# Side-chain replacements in a nanobody designed against a HicB family antitoxin

The target was a type II toxin-antitoxin system HicB family antitoxin from Betaproteobacteria.

Target sequence: MYYPAQFTPAKEGGFVVTFRDLPEAITQGDNLTEAREMAVDVLLSTINFYLEEKYPVPLPSQAQEGEQLIKLPTSISAKVLLLNEMLNQEIGKVKPKTIK

Starting nanobody, numbered sequentially along the chain: QVQLVESGGGLVQAGGSLRLSCAASGFTFSRYAMGWYRQAPGKQRELVAAINILDEPDYGDSVKGRFTISRGNAKNTVYLQMNSLSVEDTAVYYCARAPNGGLFLEYPRYVAYWGQGTQVTVSS

Predicted complex (target, then binder):
């Protein structure tokens, strides 16, 4: 499962990385290689939070122009799909808190 | 070694203002979200405000409109301006290196590093 990420040049050099599907997943690296490594790490930590707290996990959108795909490991991807199916069948969905 | 050192706490009258500062060291400050949490006697530690690496703030419902978080990346410092204080704001205020996600902010167990805290006491 792949999540699209936006790499935006930072004012002080390097890149800020954001995920449209996961607004809380934000990181930065000093260069493209480091920023991509940090993007993998923040994606995994963010998804693990959803899994641990049993919140519905936002699924990846199609990449837009200029976005890079960041891989979520296959074993974690399977857990995401299982959790989302279980929540859909058992009880009402737990909605994420809206933050301004 | 990560260190977070709060300052600016003290005694203030209701309706007054106070400004907290947190000096951070031991990590690349600009790469992390920063936050303020508080713990009143007999209560659980709760989010007050957080600011992400894009300078976008998040506020707890009880302080929104009264408190303002900001950060100075050149000074490795995060600030909390507290206005219109009431006795309900009396607590120990903790600087934190905040988690990377908005949902995580409400769960103190996801905070990796805490400051020692600074007491804020609001008298009626």
């Amino acid at each position: 499962m792949y999540y699209p990420a936006q790499f935006t040049p930072a004012k002080e050099g390097g890149f800020v990385v954001t995920f449209r599907d996961l607004p809380e997943a934000i990181t930065q690296g000093d260069n493209l290689t480091e920023a991509r490594e940090m993007a993998v790490d923040v994606l995994l930590s963010t998804i693990n939070f959803y899994l641990e707290e049993k919140y519905p996990v936002p699924l990846p959108s199609q990449a837009q122009e200029g976005e890079q795909l960041i891989k979520l490991p296959t074993s974690i991807s399977a857990k995401v799909l299982l959790l989302n199916e279980m929540l859909n069948q058992e009880i009402g969905k737990v909605k994420p808190k809206t933050i301004k | 070694q990560v260190q977070l050192v709060e300052s600016g706490g003290g005694l203030v009258q209701a309706g007054g203002s106070l400004r907290l500062s947190c000096a951070a060291s031991g990590f690349t400050f600009s790469r992390y979200a920063m936050g303020w949490y508080r713990q009143a006697p007999g209560k659980q530690r709760e989010l007050v405000a957080a600011i992400n690496i894009l300078d976008e703030p998040d506020y707890g419902d009880s302080v929104k409109g009264r408190f303002t978080i900001s950060r100075g990346n050149a000074k490795n410092t995060v600030y909390l301006q507290m206005n219109s204080l009431s006795v309900e704001d009396t607590a120990v205020y903790y600087c934190a290196r905040a988690p990377n996600g908005g949902l995580f902010l409400e769960y103190p167990r996801y905070v990796a590093y805490w400051g020692q805290g600074t007491q804020v006491t609001v008298s009626s």

All structures and outcomes here were predicted rather than measured, and real binding may differ.

## CDR1 and CDR3 at the target's helices

The mutant R31K/A98G/G102N/Y110W greatly outperformed the starting nanobody in silico. In CDR3, W110 preserved the tyrosine's contact with target F49 and hydrogen bond to target E53, but lay against target E52 instead of hydrogen-bonding to it. An indole offers a broader surface while retaining a hydrogen-bond donor. Binder N102 formed a hydrogen bond to target T46, whereas glycine had only grazed target E24. In CDR1, K31 kept the salt bridges to target D30 and E34 and added contact with Q28, while binder position 98 made no lasting contact before or after.

The nanobody also shifted on the target, with binder F104 and L105 reaching target T98, so no single replacement could be credited. All four were carried forward in the current lead.

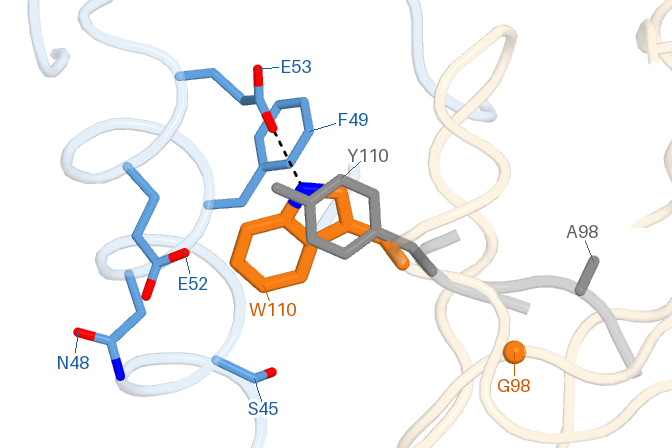
Y110W and A98G are shown with target S45, N48, F49, E52 and E53, with old side chains in gray, new ones in orange and target residues in blue. Each close-up shows one of several predicted models, with close polar atoms joined by dashes; the discussion ignores those that don't recur across predictions.

## CDR2 and CDR3 around target I26 and the C-terminal segment

With N52G/G101L, the modelled interface deteriorated sharply, and the nanobody could not be placed reliably. In the current lead, N52 of CDR2 rested on target I99 and hydrogen-bonded to the backbone of target K100, while G101 of CDR3 lightly touched target I26. Either the loss of the asparagine or crowding by leucine could have been responsible.

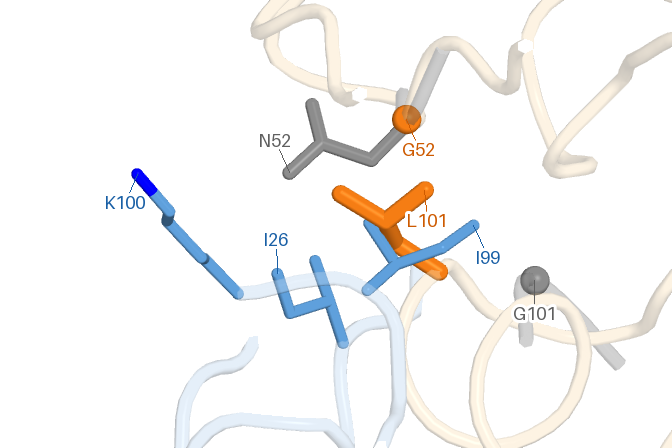
N52G/G101L is overlaid on the earlier design's pose, with target I26, I99 and K100.

A33S/Y107V was computed to be unfavorable. Binder position 33, in CDR1, only brushed target I99 with either side chain. Binder V107 retained the tyrosine's contacts with target F49 and E53 and added P96, but could not hydrogen-bond to target Y55. That lost bond was a plausible cause, although the replacements were not tested separately.

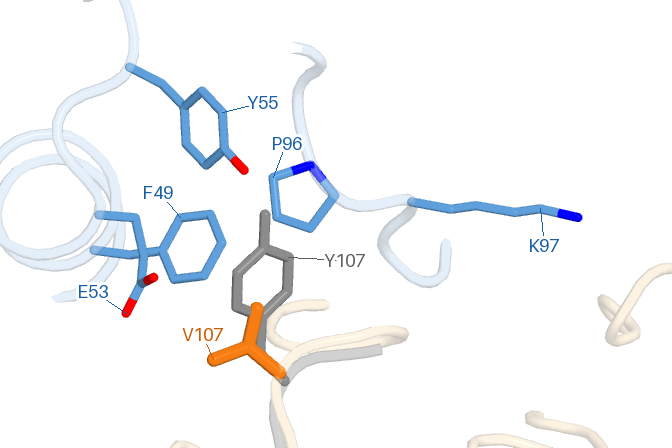
Y107V is shown with target F49, E53, Y55, P96 and K97.

## CDR3 between the target's strand and helix

P57M/N100H improved the modelled interface and became the current lead. Binder N100 had contacted target V42, and histidine extended that contact to the neighboring D41. Its flat, polar ring may suit a patch where an acidic and an aliphatic residue meet. Position 57 in CDR2 had no stable target contact as either residue, though an indirect contribution remained possible.

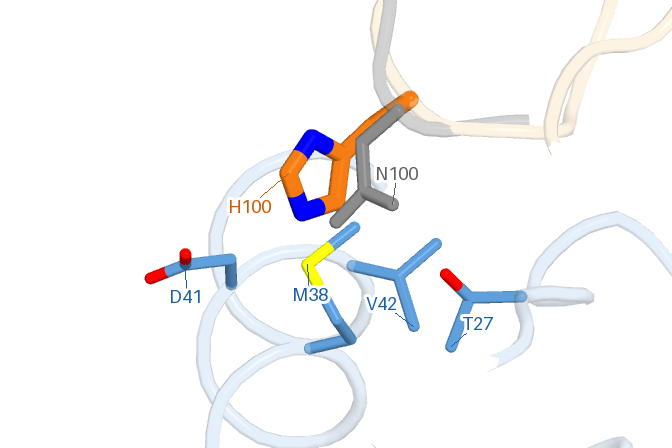
N100H is shown with target T27, M38, D41 and V42.

G101E underperformed severely in silico and yielded no dependable binding arrangement. Since the glycine had only skimmed target I26, the long, charged glutamate probably could not be accommodated there.

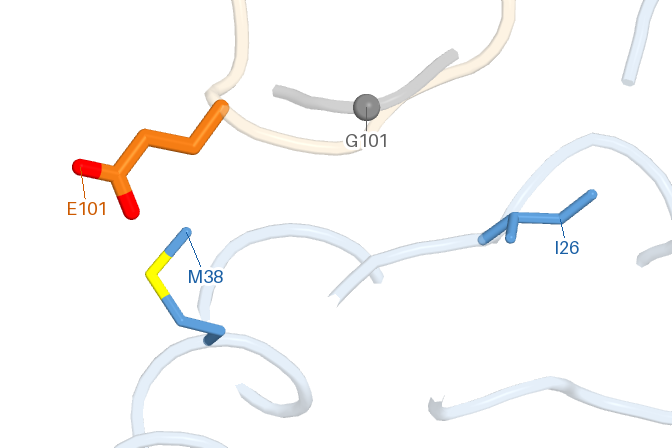
G101E is superimposed on the earlier design's pose, with target I26 and M38.

G101S was computed to be strongly unfavorable. Serine hydrogen-bonded to the backbone of target I26 and touched target T27, and CDR2 gained contacts along the same strand, so the contacts did not explain the result. That even so small a side chain was costly suggested a need for very close approach, or for a backbone conformation that glycine adopts most readily.

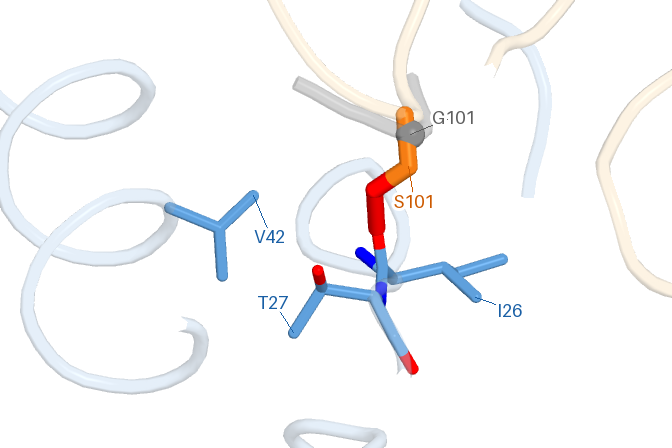
G101S is shown with target I26, T27 and V42.

## CDR3 around target F49

The modelled interface deteriorated markedly with F104L/L105N. Binder F104 had lain against target E24 and F49, and binder L105 along target K97, T98 and I99. In the mutant, L104 had no persistent partner and N105 moved to target F49. Both hydrophobic side chains thus gave up their original contacts, which probably accounted for the decline.

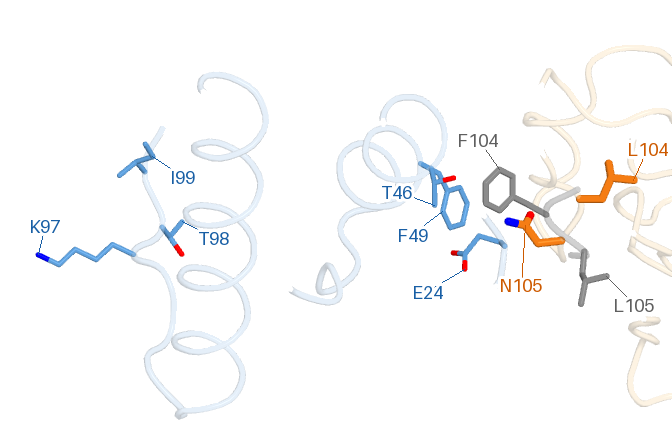
F104L/L105N is shown with target E24, T46, F49, K97, T98 and I99.

W110L underperformed the current lead in silico. Leucine still reached target F49 but lost the tryptophan's packing against target E52 and E53, along with the hydrogen bond to E53. Binder Y107 also parted from target Y55. Hydrophobicity alone therefore seemed insufficient at this position, where the indole's size and NH group may both have mattered.

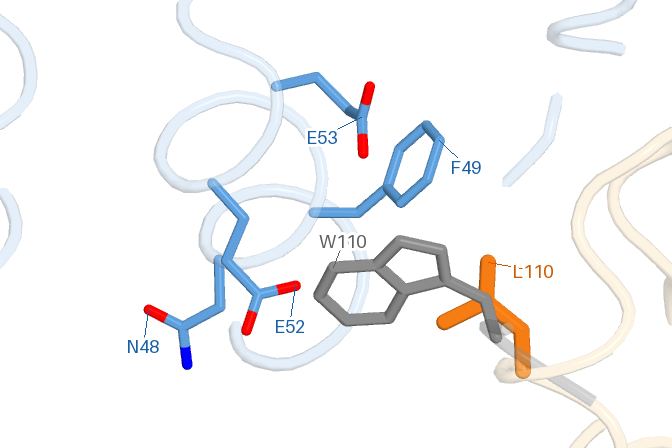
W110L is shown with target N48, F49, E52 and E53.

## The loops facing the target's strands

I53T/L54P/G101D/L105I was computed to be highly unfavorable, with no credible placement on the target. In the current lead, binder I53 covered target I26 and T27, binder L54 met target V16, and binder L105 lay along target K97 to I99. The earlier single mutants suggested that losing G101 could have sufficed, although the polar threonine and rigid proline may also have disturbed CDR2.

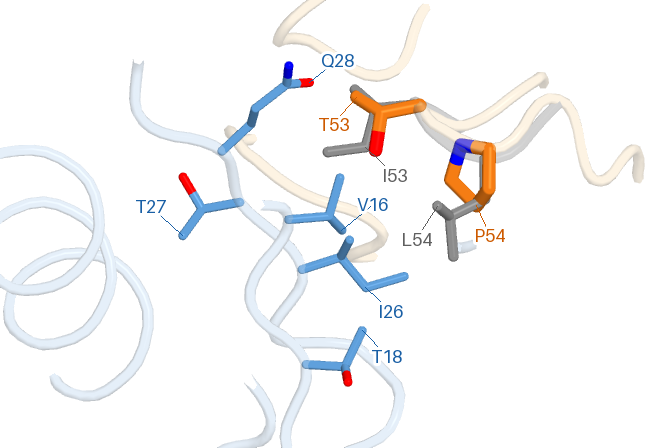
I53T and L54P are overlaid on the earlier design's pose, with target V16, T18, I26, T27 and Q28.

S30T/G101Y/L103I/L105T underperformed by a wide margin in silico, and its position on the target was likewise uncertain. Binder S30 had been peripheral, near target E12 and Q28, whereas binder L103 had packed against target I99 and shared a backbone hydrogen bond with it. A bulky tyrosine at binder position 101 was the likeliest problem, but the β-branched residues at 103 and 105 could also have disrupted contact with the target's C-terminal segment.

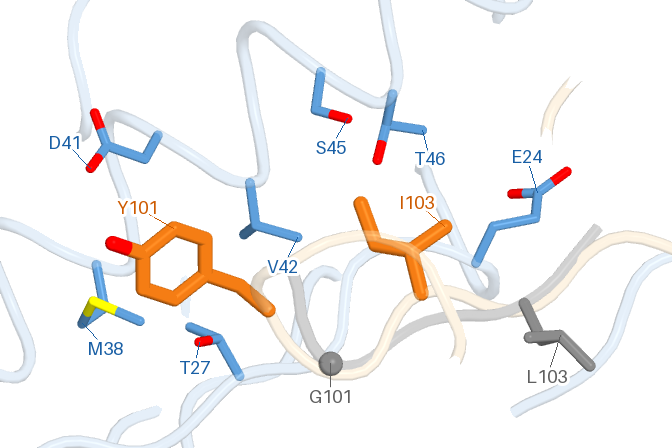
G101Y and L103I are placed on the earlier design's pose, with target E24, T27, M38, D41, V42, S45 and T46.

With E56W in CDR2, the modelled interface deteriorated substantially. Glutamate had made only glancing contact with target K100, and tryptophan did no more with target I26. Elsewhere, binder H100 lost target V42 and binder L105 lost target T98, although other contacts formed. The large ring may have altered how the nanobody sat, but its own contacts did not explain the size of the effect.

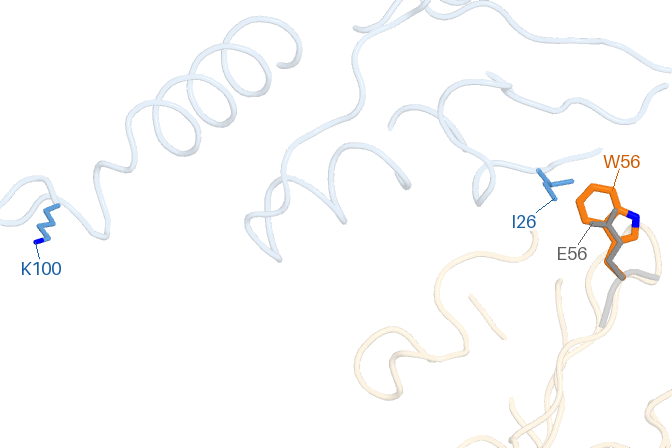
E56W is shown with target I26 and K100.

## CDR3 and its neighbors along target P23 to E34

P99R was computed to be favorable and was adopted as the current lead. Neither proline nor arginine at this CDR3 position engaged the target consistently. However, the adjacent binder H100 gained a hydrogen bond to target T27, binder K31 met target Q28, and binder L54 moved from target V16 to I26. Removing proline's backbone constraint may have let the loop settle against the strand, and a positive charge may have suited the acidic surface.

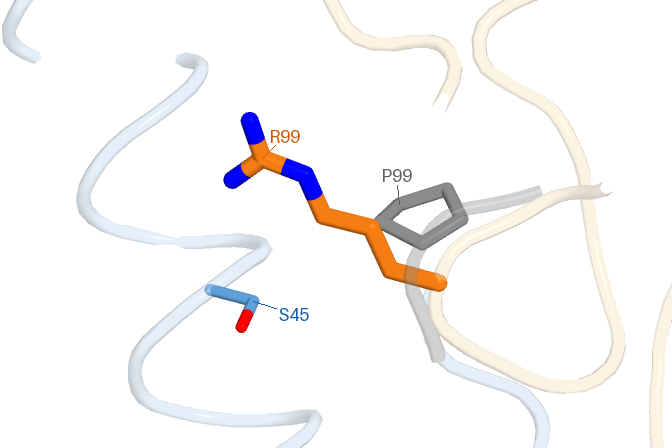
P99R is shown with target S45.

I51W/F104S strongly underperformed in silico. Serine kept none of the phenylalanine's contacts with target E24, T46 and F49, and binder position 51 lost its marginal contact with target I99. Hydrogen bonds from binder N102 to the target P23 backbone and from binder Y107 to target Y55 also disappeared. Removing the phenyl ring probably loosened CDR3, though the added bulk in CDR2 may have contributed.

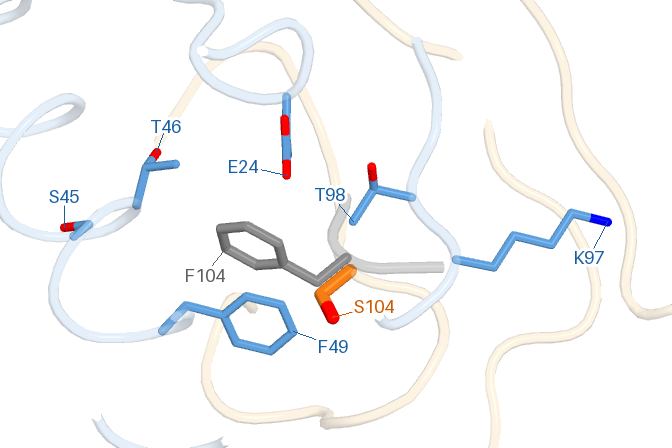
F104S is shown with target E24, S45, T46, F49, K97 and T98.

For N52S/F104L, the modelled interface deteriorated greatly. Binder S52 no longer reached target I99, while binder L104 kept target E24 and F49 but exchanged T46 for I99. Binder H100 also lost its hold on target T27. Every mutant lacking F104 had fared poorly, consistent with a preference for an aromatic ring, but each carried a second replacement.

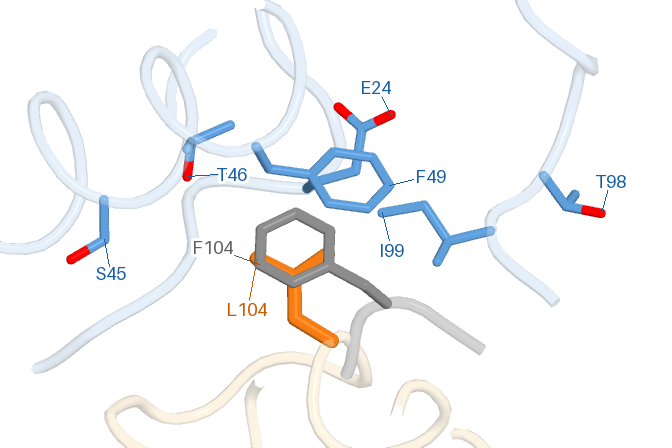
F104L is shown with target E24, S45, T46, F49, T98 and I99.

N102A left the modelled interface essentially unchanged in quality and was not carried forward. Alanine maintained the packing against target E24 and I26 without the asparagine's hydrogen bonds to the backbone of target P23 and E24. Those bonds apparently added little, perhaps because they only repaid the cost of removing the amide from water.

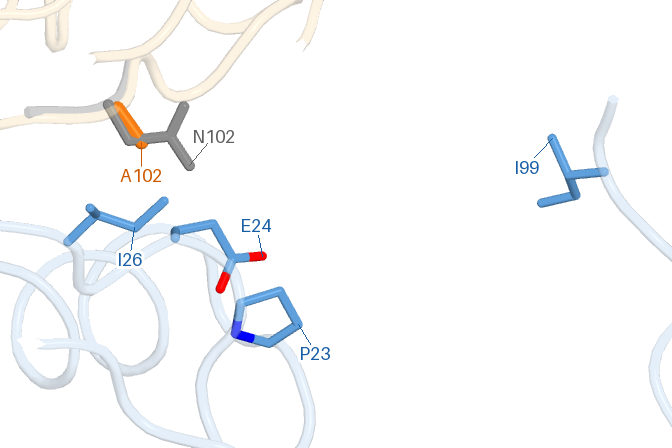
N102A is shown with target P23, E24, I26 and I99.

K31R/G101S was computed to be very unfavorable. Arginine preserved the salt bridges to target D30 and E34 but lost contact with Q28. In the current lead, binder G101 formed a main-chain hydrogen bond with target I26. Serine still bonded to that backbone, but the neighboring binder H100 lost its hydrogen bonds to target T27 and D41. Given its earlier effect alone, G101S was the more probable cause.

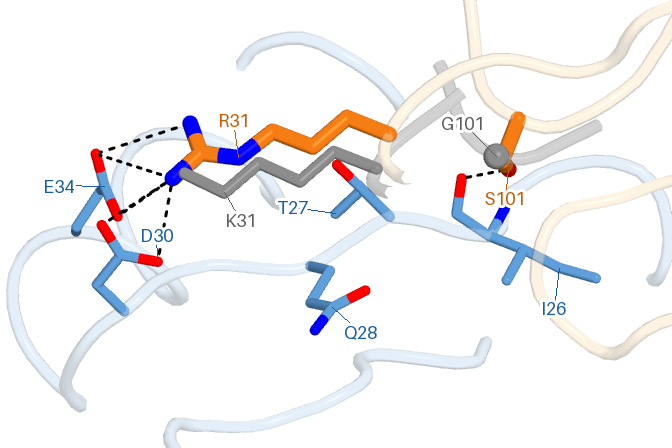
K31R/G101S is shown with target I26, T27, Q28, D30 and E34.

## The interface as a whole

The best design carried R31K/P57M/A98G/P99R/N100H/G102N/Y110W. It far outperformed the starting nanobody in silico, and its interface was predicted with confidence.

Final sequence: QVQLVESGGGLVQAGGSLRLSCAASGFTFSKYAMGWYRQAPGKQRELVAAINILDEMDYGDSVKGRFTISRGNAKNTVYLQMNSLSVEDTAVYYCARGRHGNLFLEYPRWVAYWGQGTQVTVSS

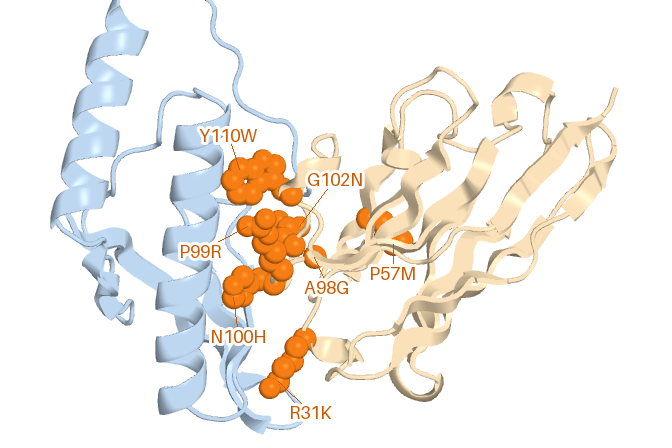
The final complex is shown with the target in pale blue, the binder in pale orange and side chains that differ from the start as orange spheres.

The predictions favored an interface carried mainly by CDR3, with the aromatic binder residues F104, Y107 and W110 gathered around target F49. Y107 and W110 also supplied hydrogen bonds, and W110 had the most direct support. At the target's I26–T27 strand, the predictions favored glycine at binder position 101, preceded by a hydrogen-bonding histidine and by arginine rather than proline at 99. Binder position 102 accepted either asparagine or alanine.

Around this core, the aliphatic binder residues I53 and L54 covered the strand, and binder N52 and L105 met the C-terminal segment. Charges were complementary: binder K31 paired with target D30 and E34, binder R109 with target E52 and E53, and binder D61 and E106 with target K97.

The predictions disfavored every side chain tried at binder position 101, as well as tryptophan at 56 and leucine at 110. Smaller, nonaromatic residues at 104 and 107 also appeared best avoided, although that evidence came only from combined replacements.